# Minibinder design against a sponge death domain-containing protein

The target is a death domain-containing protein from the sponge Amphimedon queenslandica, and the sequence used here may represent a single domain of it.

Target sequence: MVTITSSCSSSLSLFSSPLTIDQLIDVLDLLKRCGFPQTRWYELGLRLGLHKDTVDVLEAIFSRDVSRCLTKCLSKWLRRADNVDSKGGATFDSLSDALKSMNENAAADKLDQESKLISLIVL

Starting design: SPRERIIRIITYRIRYIRTQIITLVRRLIRLIREGNPGNRRKIKRLMREIMILKIILRRLKRILARLQ

A model of the two together, with the target as the first chain:
């Protein structure tokens, strides 16, 4: 019965596996399925550890195109801008924690459920 | 623009392959839960198919990352 316990431990560690820019499309698609409101991209960027001036530049460049703002914000995060590794890094765990910290608890719960399968497929 | 069109094509292919992998993974889990020793060859074939698709998926994602 030892093998079953080992398999569960391996699955749980996938949530803290580092994400890279290669997963940008997967993270974007996951947030959309989880019902994350894209208008809150600015707050998400800050909660993920990006500096205010980084997200301010994105807002200035892309203005009211919230989809593009969210995409560029997550791209910066996945490329480790602003020393985000000191804030938990780019992981599904960090993304979930950020969503919870901004009271997007329904989205965070769905992300935790969905990311188990996504991690097996994309990592 | 040609760049934007290439991005859309690659994005579509990534999403399509991701869906195929999900379907195969679900089928694989069902076969494993059945526990039938006669399913061993089918399980091995599914694992090979999933591995090949994951290799293709990884390559497409790297191409997309260079374009974005």
């Amino acid at each position: 019965m030892v093998t079953i316990t080992s398999s569960c431990s391996s699955s749980l560690s996938l949530f803290s596996s580092p994400l890279t820019i290669d997963q940008l499309i997967d993270v974007l698609d996951l947030l959309k399925r989880c019902g994350f409101p894209q208008t809150r991209w600015y707050e998400l960027g800050l909660r993920l550890g990006l500096h205010k001036d980084t997200v301010d530049v994105l807002e200035a460049i892309f203005s009211r195109d919230v989809s593009r703002c969210l995409t560029k914000c997550l791209s910066k995060w996945l490329r480790r801008a602003d020393n985000v590794d000191s804030k938990g890094g780019a992981t599904f765990d960090s993304l979930s924690d950020a969503l919870k910290s901004m009271n997007e608890n329904a989205a965070a719960d769905k992300l935790d459920q969905e990311s188990k399968l996504i991690s097996l497929i994309v990592l | 623009s040609p760049r934007e069109r290439i991005i859309r094509i690659i994005t579509y292919r990534i999403r399509y392959i991701r869906t195929q992998i999900i379907t195969l993974v679900r089928r694989l889990i069902r076969l494993i839960r059945e526990g039938n020793p006669g399913n061993r060859r089918k399980i091995k074939r599914l694992m090979r198919e999933i591995m090949i698709l994951k290799i293709i998926l990884r390559r497409l994602k790297r191409i997309l990352a260079r374009l974005q």

The site is mostly helical. One stretch of the target carries the acidic Asp22, Asp26 and Asp29 alongside Ile21, Ile25 and Arg33. Another, near the C-terminus, presents the hydrophobic Leu117, Leu120 and Ile121. The binder is a 68-residue minibinder that meets this surface with two helices.

All structures and binding outcomes here are computational estimates, and none has been measured. Each candidate is built on the best design so far and compared with it.

## The acidic stretch and its edge

The first candidate carries Arg18Phe in the binder's first helix. When this mutation is applied, binding is predicted to weaken. Arg18 forms salt bridges with the target's Asp26 and Asp29 and packs against Asp29, although it also lies near the like charge of the target's Arg33. With phenylalanine, the binder has no reliable modelled placement. A neutral ring cannot pair with carboxylates, so the lost attraction probably outweighs any relief from repulsion. The starting design stays.

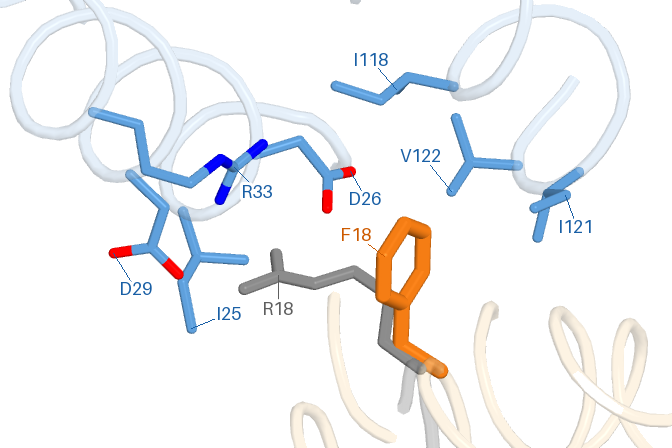
Arg18Phe near the target's Asp26, Asp29 and Arg33, with the old side chain in gray, the new one in orange and target residues in blue. Dashes in these pictures mark polar contacts in a single prediction; only those that persist from model to model count as bonds in the text.

Ala65Ile, near the end of the second helix, makes the binder stick more tightly in the prediction. Alanine already rests against the target's Ile21, and isoleucine keeps that partner. The larger branched side chain probably covers more of this hydrophobic spot. Ile65 is carried forward.

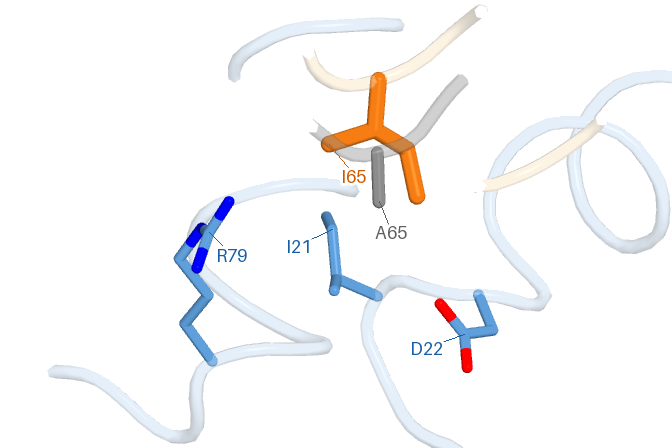
Ala65Ile beside the target's Ile21, Asp22 and Arg79.

With Leu57Tyr in the second helix, the binder is expected to bind far worse. Leu57 has no consistent target partner, whereas tyrosine makes a hydrogen bond to the target's Asp26. Binder Lys61 also gains a hydrogen bond to the backbone of target Asp22, while binder Thr11 loses its packing on target Ile25. These contacts do not readily explain so large a drop, and they show that added hydrogen bonds need not improve a design. The mutation is set aside.

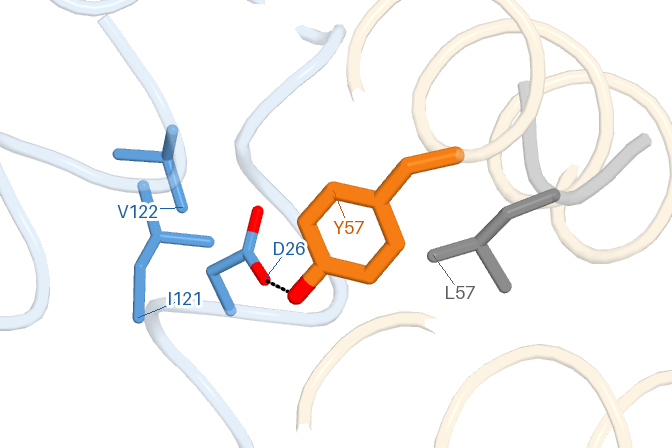
Leu57Tyr with the target's Asp26, Ile121 and Val122.

When Arg18Lys is applied, the modelled interaction weakens. Lysine preserves the salt bridges to the target's Asp26 and Asp29 and is no longer close to its Arg33, but the packing against Asp29 disappears. Arginine's broad, flat guanidinium group may fit here in a way that lysine's small amino group cannot. Arg18 stays.

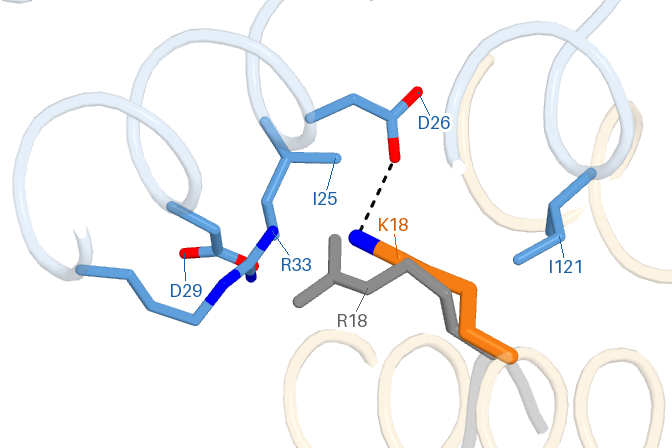
Arg18Lys among the target's Ile25, Asp26, Asp29 and Arg33.

## The rim and the hydrophobic contacts

The next candidate combines Ile32Glu in the first helix with Leu57Tyr, and it is predicted to hold the target much less tightly. Neither original residue is in regular contact with the target, and the candidate finds no dependable binding position. Tyr57 alone already does badly on this background, so the effect of Glu32 cannot be separated out. Neither mutation is kept.

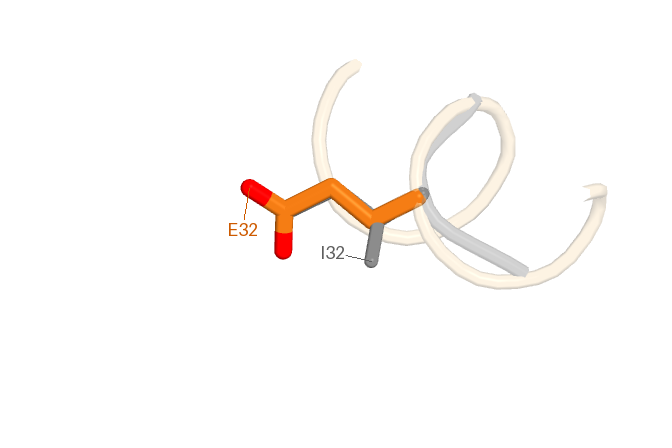
Ile32Glu, overlaid on the earlier design's pose, with no target residue near enough to draw.

With Arg26Leu in the first helix, the binder is expected to bind far worse. Binder Arg26 only grazes the target's Leu117. Leucine might seem a natural match for that neighbour, yet the modelled complex becomes uncertain. So light a contact does not account for the result, and the arginine is retained.

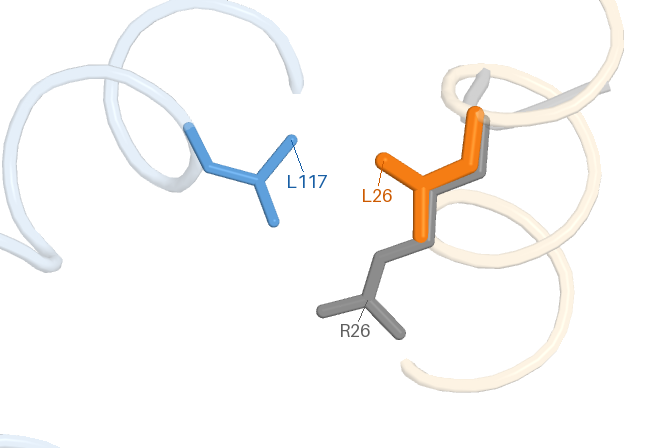
Arg26Leu next to the target's Leu117, overlaid on the earlier design's pose.

When Ile65Trp is applied, predicted binding falls sharply. Binder Ile65 packs against target Ile21, while tryptophan leaves the binder without a well-defined position. Since isoleucine improves on alanine here, the spot seems to reward moderate hydrophobic bulk, with an indole ring probably too large or the wrong shape. Ile65 stays.

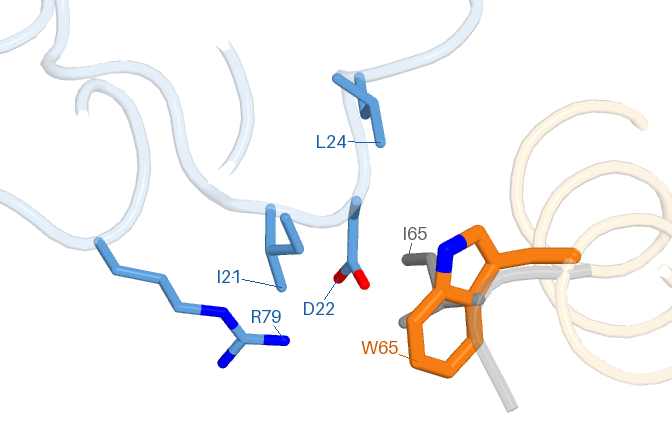
Ile65Trp with the target's Ile21, Asp22, Leu24 and Arg79.

Arg26Val makes the binder stick much less tightly in the model. Arginine's faint contact with the target's Leu117 gives way to no lasting contact at all. Valine is short and a poorer helix former, but leucine also fares badly here, so the loss of arginine's reach or charge is a likelier shared cause. The mutation is dropped.

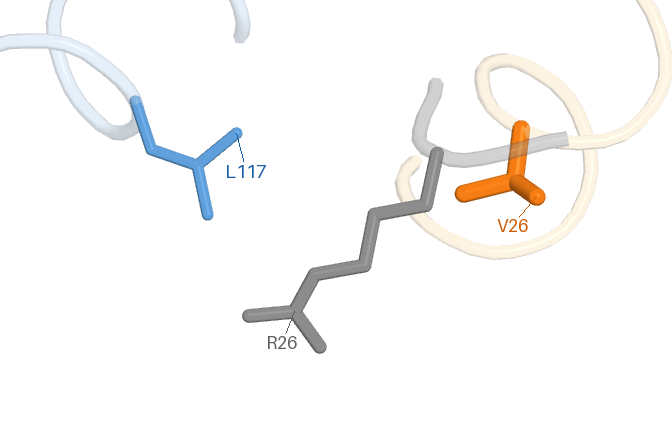
Arg26Val near the target's Leu117.

With Ile22Lys in the first helix, the binder is predicted to bind far worse. Binder Ile22 packs on the target's Ile121, and the lysine candidate cannot be placed with confidence. The likely problem is that a charged group now faces a hydrophobic patch, where burial costs it water without offering a counter-charge. Ile22 is retained.

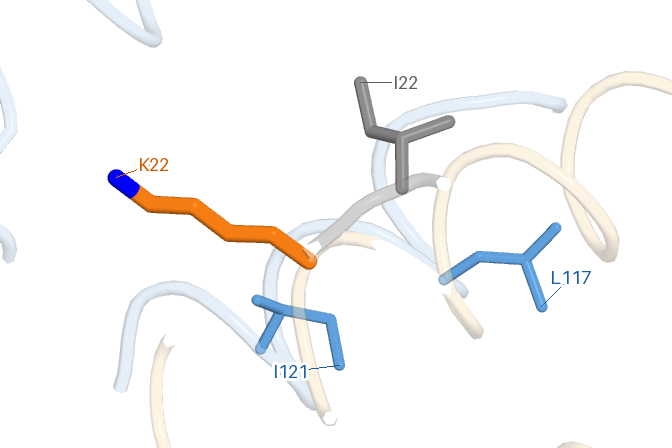
Ile22Lys facing the target's Leu117 and Ile121.

When Arg26Trp is applied, binding is expected to weaken greatly. In place of arginine's glancing contact with the target's Leu117, there is no trustworthy arrangement of the complex. Small, medium and large hydrophobic residues all do badly at this position. That suggests a need for a long, flexible, charged side chain, though the contacts do not reveal why. Arg26 stays.

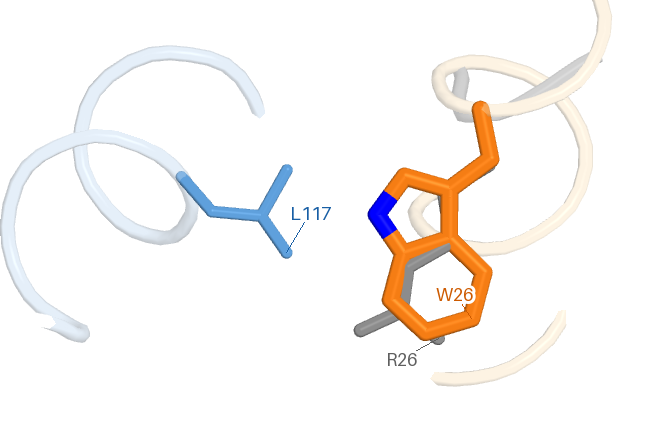
Arg26Trp beside the target's Leu117, overlaid on the earlier design's pose.

Ile21Leu, in the binder's first helix, gives a tighter predicted hold on the target. Both isomers pack on the target's Ile121, but with leucine the binder's Val25 and Arg26 also settle against target Leu117. Moving the side chain's branch point outward may let this part of the helix sit more snugly on the hydrophobic patch. Leu21 joins Ile65 in the best design so far.

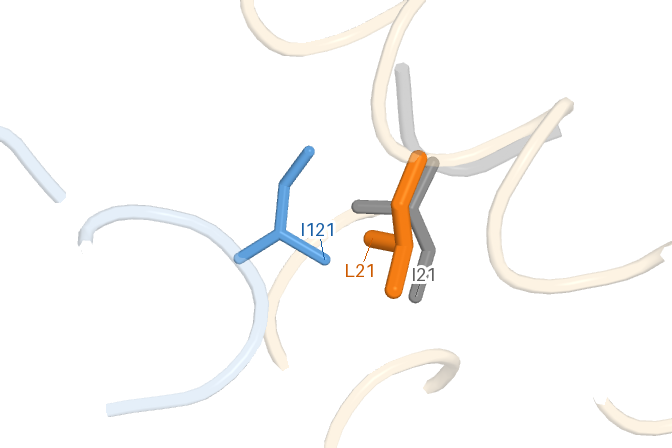
Ile21Leu against the target's Ile121.

## The second helix between Asp22 and Ile121

With Arg62Trp in place, the binder is expected to bind far worse. Binder Arg62 both packs against the target's Asp22 and forms a salt bridge with it. The tryptophan candidate has no convincing modelled position. As with phenylalanine at binder position 18, the likely cost is replacing an aspartate's charged partner with a neutral ring. Arg62 is kept.

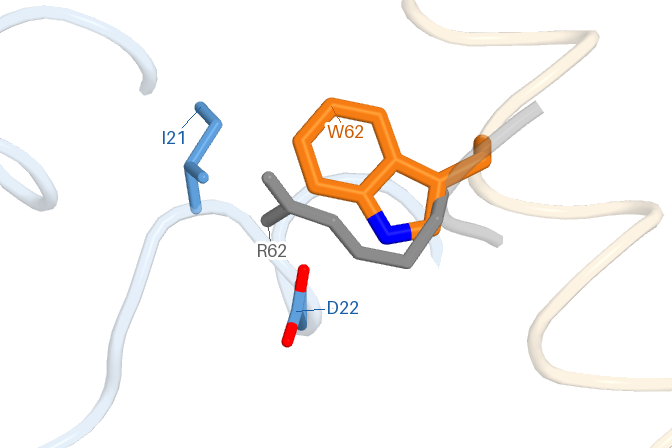
Arg62Trp near the target's Ile21 and Asp22.

When Leu57Tyr and Arg58Ile are applied together, binding is predicted to strengthen. Leu57 only brushes the target's Ile121, whereas Tyr57 packs on it and makes a hydrogen bond to target Asp26. Arg58 has no regular partner, whereas Ile58 packs against target Asp22. Elsewhere, binder Ile50 gains packing on target Ile4, and binder Lys61 gains a hydrogen bond to the backbone of Asp22.

Tyrosine's ring and hydroxyl seem suited to a spot between hydrophobic and acidic residues, yet it does badly in the earlier candidates. This one differs from them in having both Ile58 and Leu21, and Arg58Ile is not tested alone, so no single mutation can take the credit. Both new residues are carried forward.

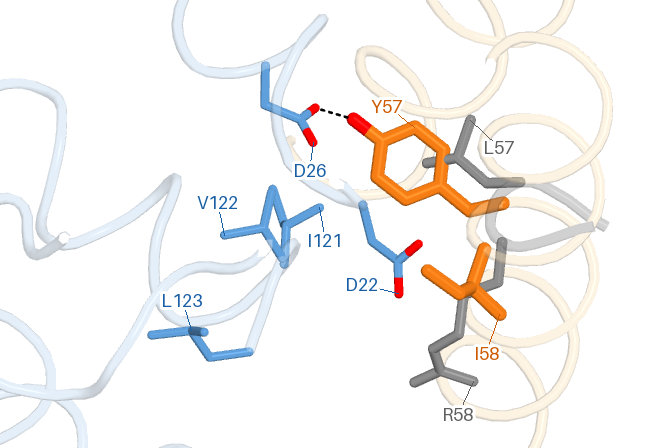
Leu57Tyr and Arg58Ile with the target's Asp22, Asp26, Ile121, Val122 and Leu123.

Tyr57Trp makes the binder stick far less tightly in the prediction. Tryptophan packs on the target's Asp26, Ile121 and Val122, but the hydrogen bond to Asp26 is gone. Binder Thr11 regains target Ile25, while binder Ile50 leaves target Ile4. Binder Lys54 loses both its packing on target Ile121 and its hydrogen bond to the backbone of target Leu120. The larger ring may win local contact at the price of displacing the rest of the helix. Tyr57 stays.

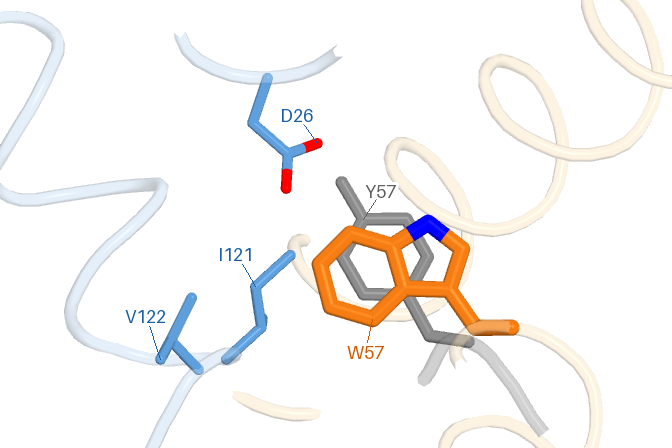
Tyr57Trp with the target's Asp26, Ile121 and Val122.

## The first helix across the site

With Leu21Met in place, the binder is expected to bind much worse. Methionine still packs on the target's Ile121, but the surrounding contacts rearrange. Binder Val25, Lys54 and Ile58 lose their packing on target Leu120, Ile121 and Asp22, respectively. In exchange, binder Thr11 meets target Ile25, binder Ile65 meets Asp22, and Lys54 makes a hydrogen bond to the backbone of target Leu123. A flexible, unbranched side chain may seat the binder less well than either leucine or isoleucine. Leu21 is retained.

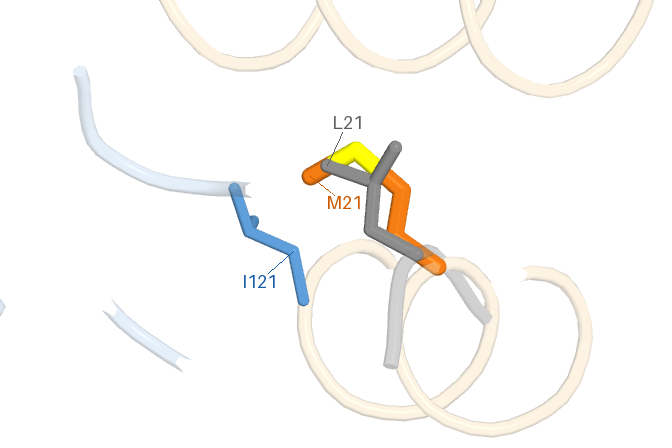
Leu21Met against the target's Ile121.

When Arg18Lys is applied to the current best design, predicted binding weakens greatly. Lysine again keeps the salt bridges to the target's Asp26 and Asp29 and gives up the packing on Asp29. This time binder Arg15 also loses its salt bridge to Asp29, binder Ile14 leaves target Ile25, and binder Arg26 leaves target Leu117. Arginine's shape appears to help position the whole first helix, so Arg18 stays.

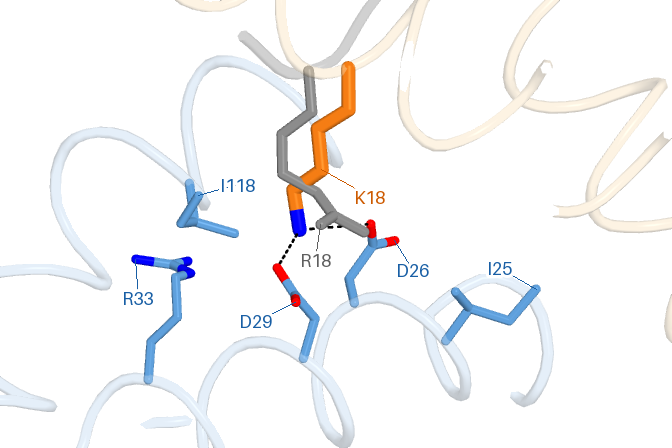
Arg18Lys with the target's Ile25, Asp26, Asp29, Arg33 and Ile118.

## The resulting complex

The best design overall carries Ile21Leu, Leu57Tyr, Arg58Ile and Ala65Ile. It is predicted to bind far better than the starting design, and its interface is modelled with confidence.

Final design: SPRERIIRIITYRIRYIRTQLITLVRRLIRLIREGNPGNRRKIKRLMREIMILKIIYIRLKRILIRLQ

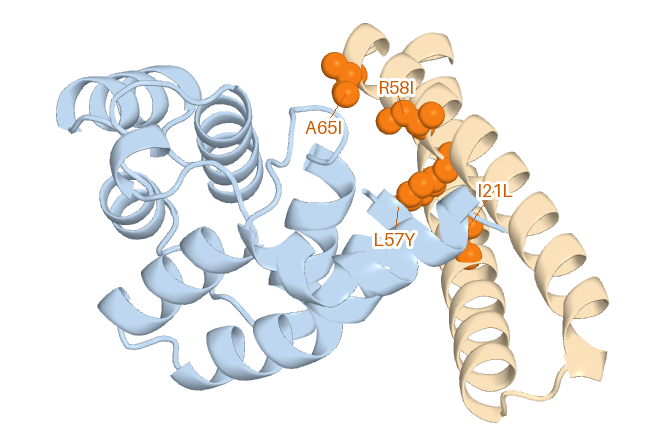
The whole final complex, with the target in pale blue, the binder in pale orange and side chains that differ from the start as orange spheres.

## What this target wants from a binder

The predictions favor positive charge opposite the target's aspartates. Binder Arg18 pairs with Asp26 and Asp29 and does better than lysine or phenylalanine, while binder Arg62 pairs with Asp22 and does far better than tryptophan. Binder Arg15 and Lys61 extend this network, although neither is varied.

On the hydrophobic surfaces, the predictions favor medium-sized branched residues: binder Leu21 and Ile22 against target Ile121, and binder Ile65 against target Ile21. Between the acidic and hydrophobic regions they favor Tyr57, but only as tested, together with Ile58 and Leu21. Further modelled support comes from binder Ile14 and Leu64 on target Ile25, Val25 and Lys54 at target Leu120, and Met47 and Ile50 at the target's N-terminus.

The predictions disfavor tryptophan at binder positions 26, 57, 62 and 65, lysine at 22 and methionine at 21. They also disfavor trading binder Arg26 for a hydrophobic residue, even though its contact with target Leu117 can look marginal.